Designing a nanobody against a Bacteroidota thioredoxin

The target is a thioredoxin from Bacteroidota, a member of a family of small redox proteins.

Target sequence: MNPKNIDFQLKNGYVLVDFWASWCAPCKMMAPELNELAEDTSLKLTVAKVNVEQYQQLANKYKIKNLPTLVLFHKGKEVHRLIGFKNKKAIVKEIQSFLS

Starting nanobody: EVQLQASGGGLVQAGGSLRLSCAASGRTFSHGAMAWFRQAPGKEREFVTAIRWSSGEASYTDSVKGRFTISRDNAKNTVYLEMNSLKPEDTAVYYCATILVPLLGPLDREDSYDYWGQGTQVTVSS

Modelled complex:
């Protein structure tokens, strides 16, 4: 998948993108929370992941300075971001108003 | 919870073929990916191939292109690796791994996969 294909995937509905790295312990701790969030079909939300070690260009484009960072896109435009570890409940609480 | 079971390994002569299967139990693919990695004795584990579940898009390491084919069966929650024209250097334990959400960017990094199977041994004799 190339950068243009990734940008195209962000244009469909609401997408929450997890920027992470293999050296980031809080990122690894958050992975189960994100898998649970992705399973919640009531949110009408796509969850996707970007490994910043493999895709530095995308991380630079969105000025990702801390990990983990979750960026919420609506139809390809950033509408919100969450910085640092958050469990599913905290993520939903922070983004739910954007999804309605 | 996801559990992966790799099977289909065995002993085969060079030039022969094998078909590996990786069956997932529990919820797996709606938008994720499945990959095969392999580890030969004394070597680091290396990427072999991966397939994106929704699109069927596949990628392969250069040394297996044209010889190996990955495919998926959504109804059986199973991914297959057809290995043809096998060479002694293909001898390894083959591991399947999965991630349940879309991975944007390359599929070839083992740290991107959340769940791993136990592996199946493939031995290619000369």
């Amino acid at each position: 998948m190339n950068p243009k294909n990734i940008d195209f995937q962000l244009k469909n509905g609401y997408v929450l993108v997890d920027f992470w790295a293999s050296w980031c312990a809080p990122c690894k701790m958050m992975a189960p929370e994100l898998n649970e969030l992705a399973e919640d079909t009531s949110l009408k939300l796509t969850v996707a992941k970007v490994n910043v070690e493999q895709y530095q260009q995308l991380a630079n484009k969105y000025k990702i300075k801390n990990l983990p960072t979750l960026v919420l896109f609506h139809k390809g435009k950033e509408v919100h971001r969450l910085i640092g570890f958050k469990n599913k409940k905290a993520i939903v609480k922070e983004i739910q108003s954007f999804l309605s | 919870e996801v559990q992966l079971q790799a099977s289909g390994g065995g002993l085969v002569q060079a030039g022969g073929s094998l078909r590996l299967s990786c069956a997932a139990s529990g919820r797996t693919f709606s938008h994720g990916a499945m990959a095969w990695f392999r580890q030969a004795p004394g070597k680091e584990r290396e990427f072999v191939t991966a397939i994106r579940w929704s699109s069927g898009e596949a990628s392969y390491t250069d040394s297996v292109k044209g010889r190996f084919t990955i495919s998926r069966d959504n109804a059986k929650n199973t991914v297959y690796l057809e290995m043809n024209s096998l060479k002694p250097e293909d001898t390894a334990v083959y591991y399947c791994a999965t991630i349940l959400v879309p991975l944007l960017g390359p599929l070839d990094r083992e740290d991107s996969y959340d769940y791993w199977g136990q592996g199946t041994q493939v031995t290619v004799s000369s």

The site centers on the target strand from T46 to N51, flanked by helix residues such as Q9, N35 and E39, with W20, Q54 and Y55 nearby. All structures and outcomes here are computed, and none is measured. Numbering runs sequentially along each chain, without an antibody scheme. Swaps are always in the binder, where positions 27 to 31 lie in CDR1 and 99 to 115 in CDR3.

1. What does L103I/D111E/Y115S do to the starting design, where L103 rests on target K49, D111 on target S22, and Y115 grazes target N35? Prediction: Affinity is computed to be far lower. No reliable pose emerges, so contacts cannot explain the loss.

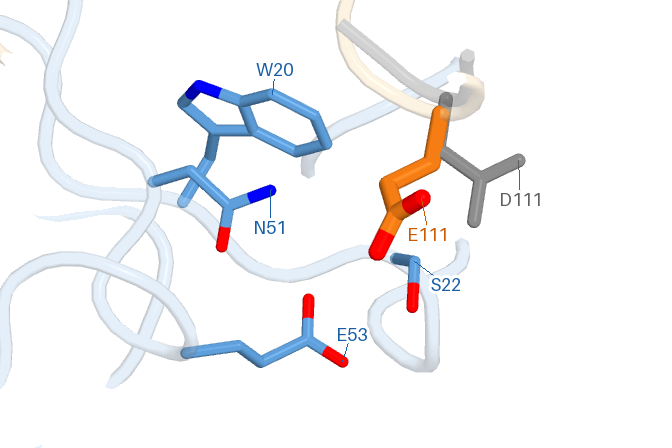
D111E laid onto the earlier pose, with the old side chain gray, the new one orange, and target W20, S22, N51 and E53 blue. Each close-up shows one of several predicted models, with close polar atoms joined by dashes; the description keeps to bonds found in a majority of the models.

2. H31 has no stable partner, while P102 touches target A48 and shares a backbone hydrogen bond with target K49. How does H31N/P102L fare? Prediction: It outperforms the start in silico and becomes the running best. L102 adds packing on target Q9 and T46 and a backbone bond to target V47, while N31 only brushes target T46. Leucine has the backbone NH that proline lacks, which probably extends the strand pairing, though neither swap is tested alone.

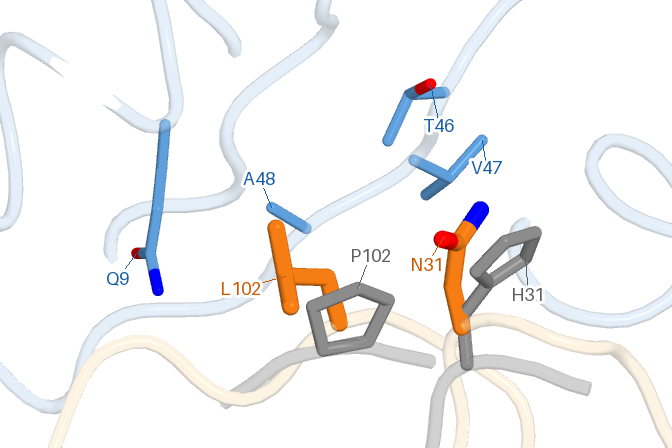
P102L and H31N with target Q9, T46, V47 and A48.

3. What comes of F29L/S112T, given that F29 lies against target E39 and S112 skims target W20? Prediction: The pair is predicted to be harmful. The pose shifts, L29 keeps no steady contact, and T112 still skims target W20. The aromatic ring may help seat CDR1.

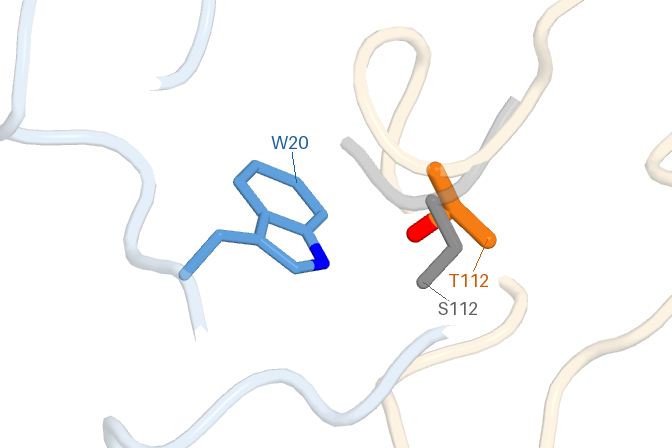
S112T beside target W20.

4. N31 grazes target T46, G105 grazes target M1 and Y55, and D111 rests on target W20, near the like charge of target E53. What follows from N31Y/G105R/D111K? Prediction: The variant underperforms badly in silico. It has no dependable pose, and any benefit of reversing the charge may be outweighed by the added bulk.

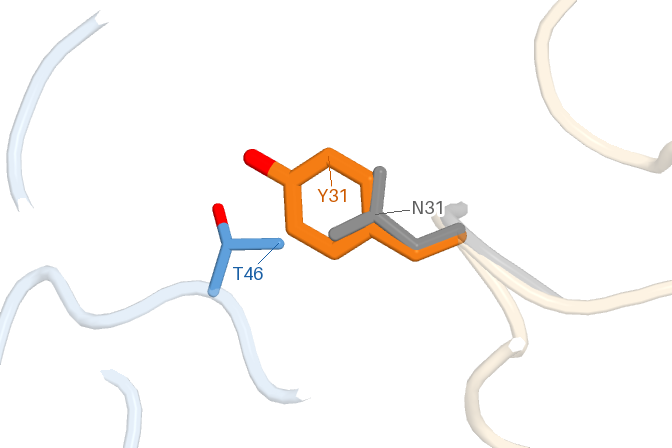
N31Y laid onto the earlier pose, beside target T46.

5. How does L100S/D108G/S112D compare, when L100 touches target N35, D108 has no steady partner, and S112 brushes target W20? Prediction: Modelled affinity is higher, making this the running best. S100 hydrogen-bonds to target E39 and, through its backbone, to target N35. D112 gains a backbone hydrogen bond with target K49, and binder V101 gains packing on target L34, N35 and A48. A smaller residue at 100 may let the loop settle closer, but the three effects cannot be separated.

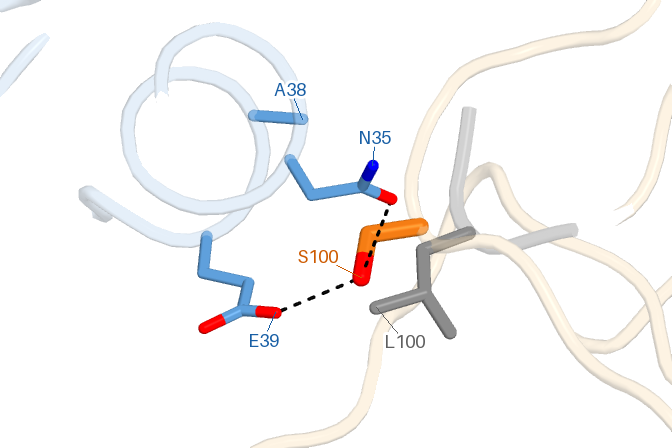
L100S with target N35, A38 and E39.

6. N31 lightly touches target T46, while L102 covers target T46 and A48 and pairs with the strand's backbone. What happens with N31W/L102Q? Prediction: Computed affinity is much lower, and the pose is uncertain. Polar glutamine may suit this patch poorly, or tryptophan may crowd it.

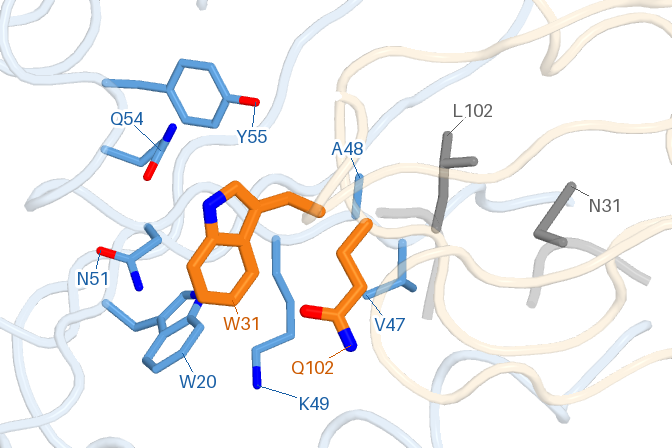
L102Q and N31W with target residues including V47, A48 and K49.

7. What is the effect of L104Y/Y115L, where L104 nestles among target I6, Q9, A48 and V50, and Y115 leans on target N35? Prediction: It is predicted to be very harmful. The binder adopts another pose, with Y104 hydrogen-bonded to target D18 and L115 disengaged. Tyrosine is plausibly too large and polar for leucine's niche.

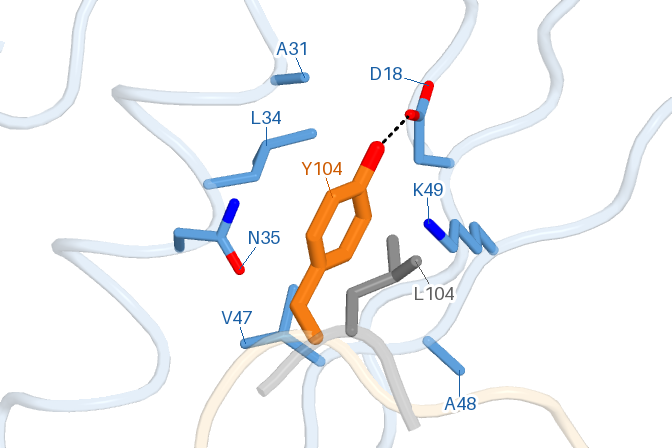
L104Y, with the old binder laid onto the new pose, near target D18, A31, L34 and N35.

8. R27 forms salt bridges with target E36 and E39, and L104 occupies the same niche by target I6 and V50. Where does R27K/L104Y lead? Prediction: It greatly underperforms the running best in silico. In a changed pose, Y104 again meets target D18, and K27 merely grazes target N5. The recurrence points to tyrosine as the likely cause.

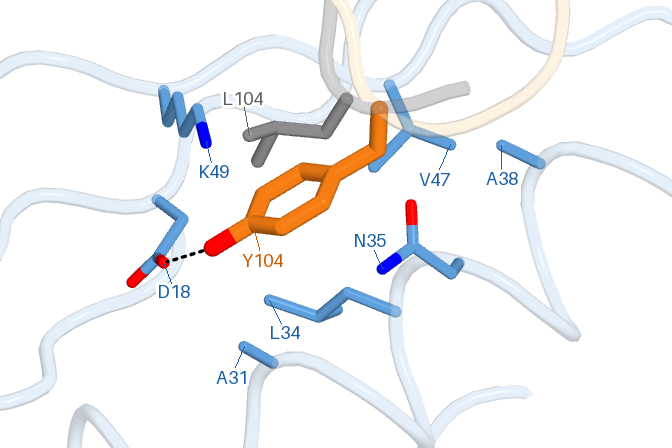
L104Y, with the old binder laid onto the new pose, near target D18, L34, A38 and V47.

9. L102 pairs with target V47 and K49, G105 skims target M1 and Y55, and D112 has a backbone bond with target K49. What does L102P/G105R/D112S bring? Prediction: Expected affinity is far lower, with no trustworthy pose. Proline's missing NH could contribute, as could replacing a flexible glycine with arginine.

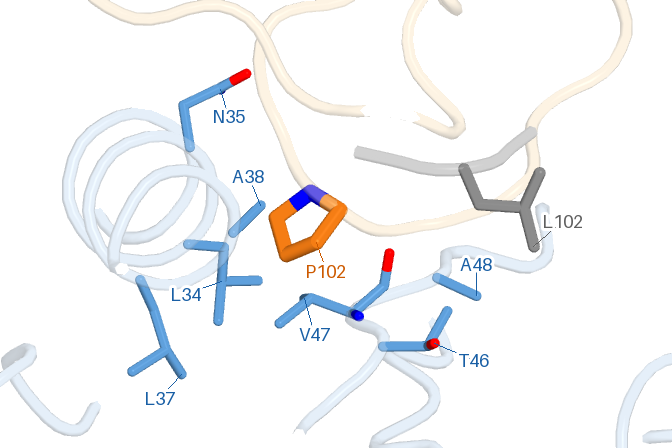
L102P laid onto the earlier pose, near target N35, T46, V47 and A48.

10. What about L102P/R109G, with L102 along the target strand and R109 against target Q54? Prediction: This pair is strongly harmful in the model. P102 still touches target T46 and A48 but loses the backbone bond to target V47, and G109 hardly reaches target Q54. That fits a role for strand pairing, although losing arginine may also matter.

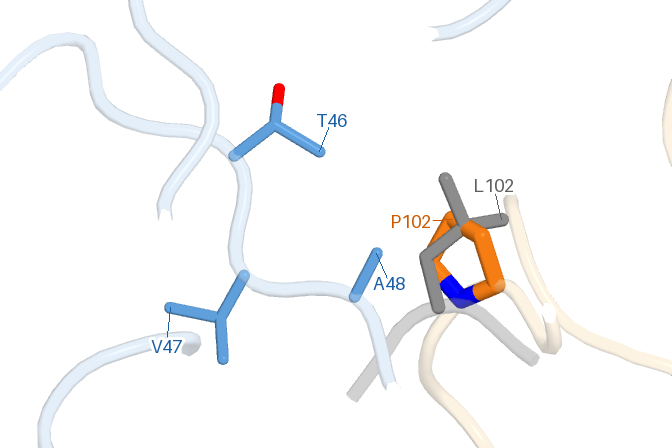
L102P with target T46, V47 and A48.

11. S100 hydrogen-bonds to target N35 and E39, while D111 brushes target W20 and S22. How does S100L/D111G perform? Prediction: It underperforms by a wide margin in silico. L100 touches target N35 without those bonds, G111 grazes target W20, and binder V101 loses target L34 and N35. This undoes gains from trial 5, suggesting that leucine props the loop away from the helix.

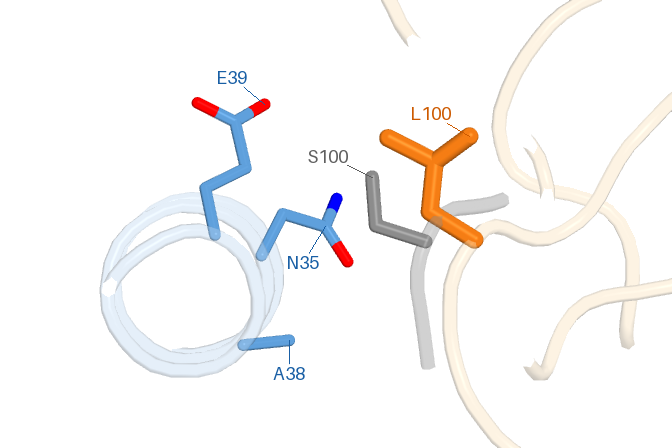
S100L with target N35, A38 and E39.

12. What results from I99V/D111E, where I99 rests on target K49 and D111 only skims target W20 and S22? Prediction: Computed affinity is higher, and the variant becomes the running best. V99 makes only glancing contacts, E111 lies against target W20, and binder L104 adds packing on target K49. Glutamate's longer reach may help, as may the smaller valine. D111E thus seems an unlikely sole cause of the loss in trial 1.

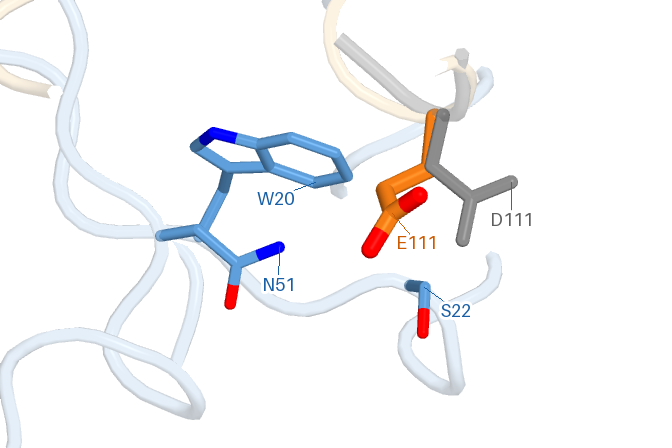
D111E with target W20, S22 and N51.

13. S100 bonds to target N35 and E39, and L103 lies on target K49. How does the design respond to S100T/L103F? Prediction: Modelled affinity is much lower. F103 still touches target K49. T100 hydrogen-bonds to target N35, but its backbone bond and its contact with target E39 are gone. Threonine's extra methyl may crowd a tight spot, though phenylalanine could share the blame.

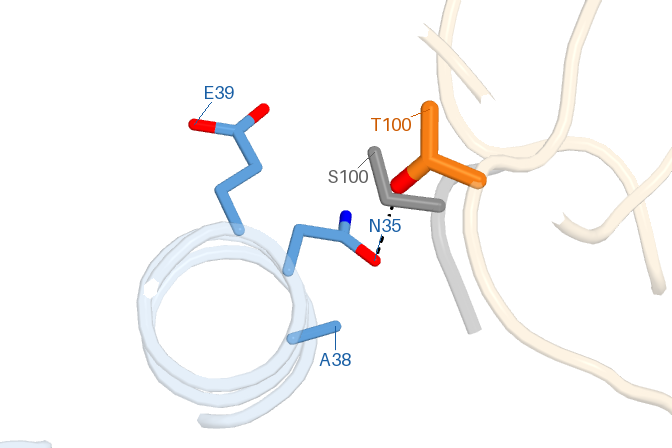
S100T with target N35, A38 and E39.

14. What does R27F/L104Y do, with R27 against target E39 and L104 among target I6, V17 and V50? Prediction: The swaps are predicted to be very harmful. No convincing pose is available to explain why, but every variant carrying Y104 has now fallen far behind.

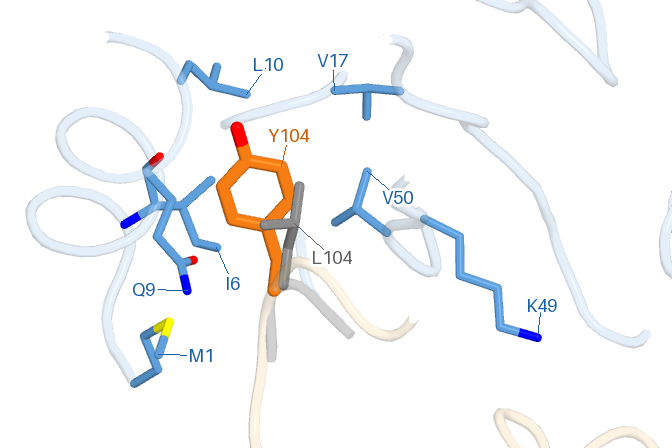
L104Y laid onto the earlier pose, near target I6, Q9, V17 and V50.

15. S30 grazes target A38, while S100 bonds to target N35 and E39. How does S30P/S100G turn out? Prediction: It is predicted to be harmless, with about equal affinity, and the running best stays. P30 brushes target A38 and T41. G100 keeps the backbone bond to target N35, and binder V101 gains one too. Small size at 100 therefore seems to matter more than the bond to target E39.

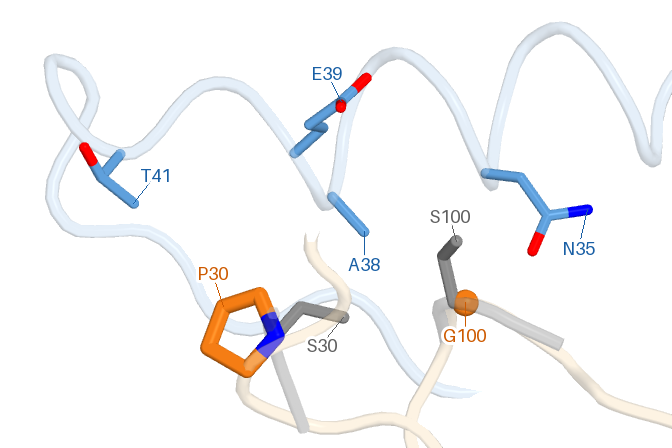
S100G and S30P with target N35, A38, E39 and T41.

16. What follows from R27L/V99M, when R27 leans on target E39 and V99 lightly touches target N35 and K49? Prediction: The variant underperforms severely in silico. Neither new residue holds a contact, the pose shifts, and binder V101, L102 and L104 each lose some packing. Arginine may steady CDR1 on the acidic helix, or methionine may disturb CDR3.

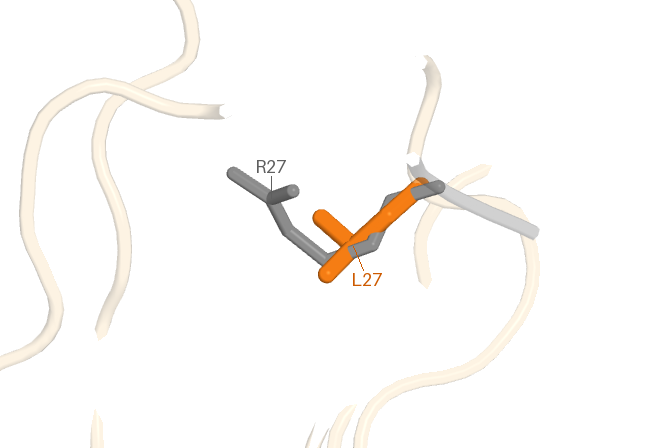
R27L, with the old binder laid onto the new pose.

The overall best is the design from trial 12, which carries H31N/I99V/L100S/P102L/D108G/D111E/S112D. Its predicted affinity is far higher than that of the start, and its interface is modelled with confidence.

Final sequence: EVQLQASGGGLVQAGGSLRLSCAASGRTFSNGAMAWFRQAPGKEREFVTAIRWSSGEASYTDSVKGRFTISRDNAKNTVYLEMNSLKPEDTAVYYCATVSVLLLGPLGREEDYDYWGQGTQVTVSS

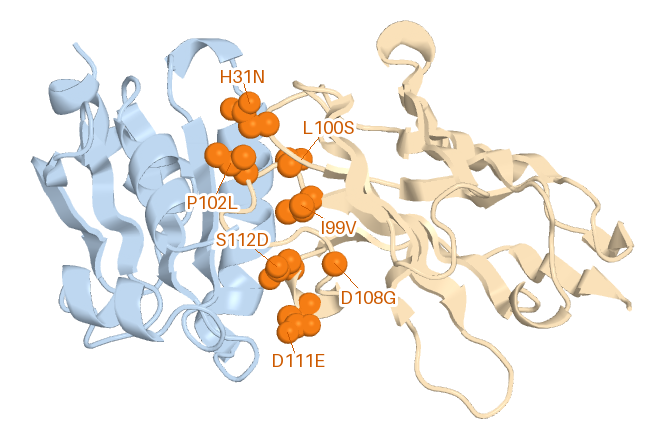
The final complex, with the target pale blue, the binder pale orange, and side chains that differ from the start as orange spheres.

The predictions favor a binder that lays positions 100 to 104 along the target strand. They prefer serine or glycine at 100, close to target N35, followed by nonpolar V101, L102, L103 and L104. L102 offers both packing and a backbone NH, while L104 fills the niche by target I6, V17 and V50. Around this core, binder R27 meets target E39, binder R109 hydrogen-bonds to target Q54, binder E111 rests on target W20, and binder D114 forms a salt bridge with target K49.

The predictions disfavor leucine or threonine at 100, proline or glutamine at 102, tyrosine at 104, arginine at 105, large aromatics at 31, and the loss of R27. Because every trial combines swaps, each of these preferences remains an inference.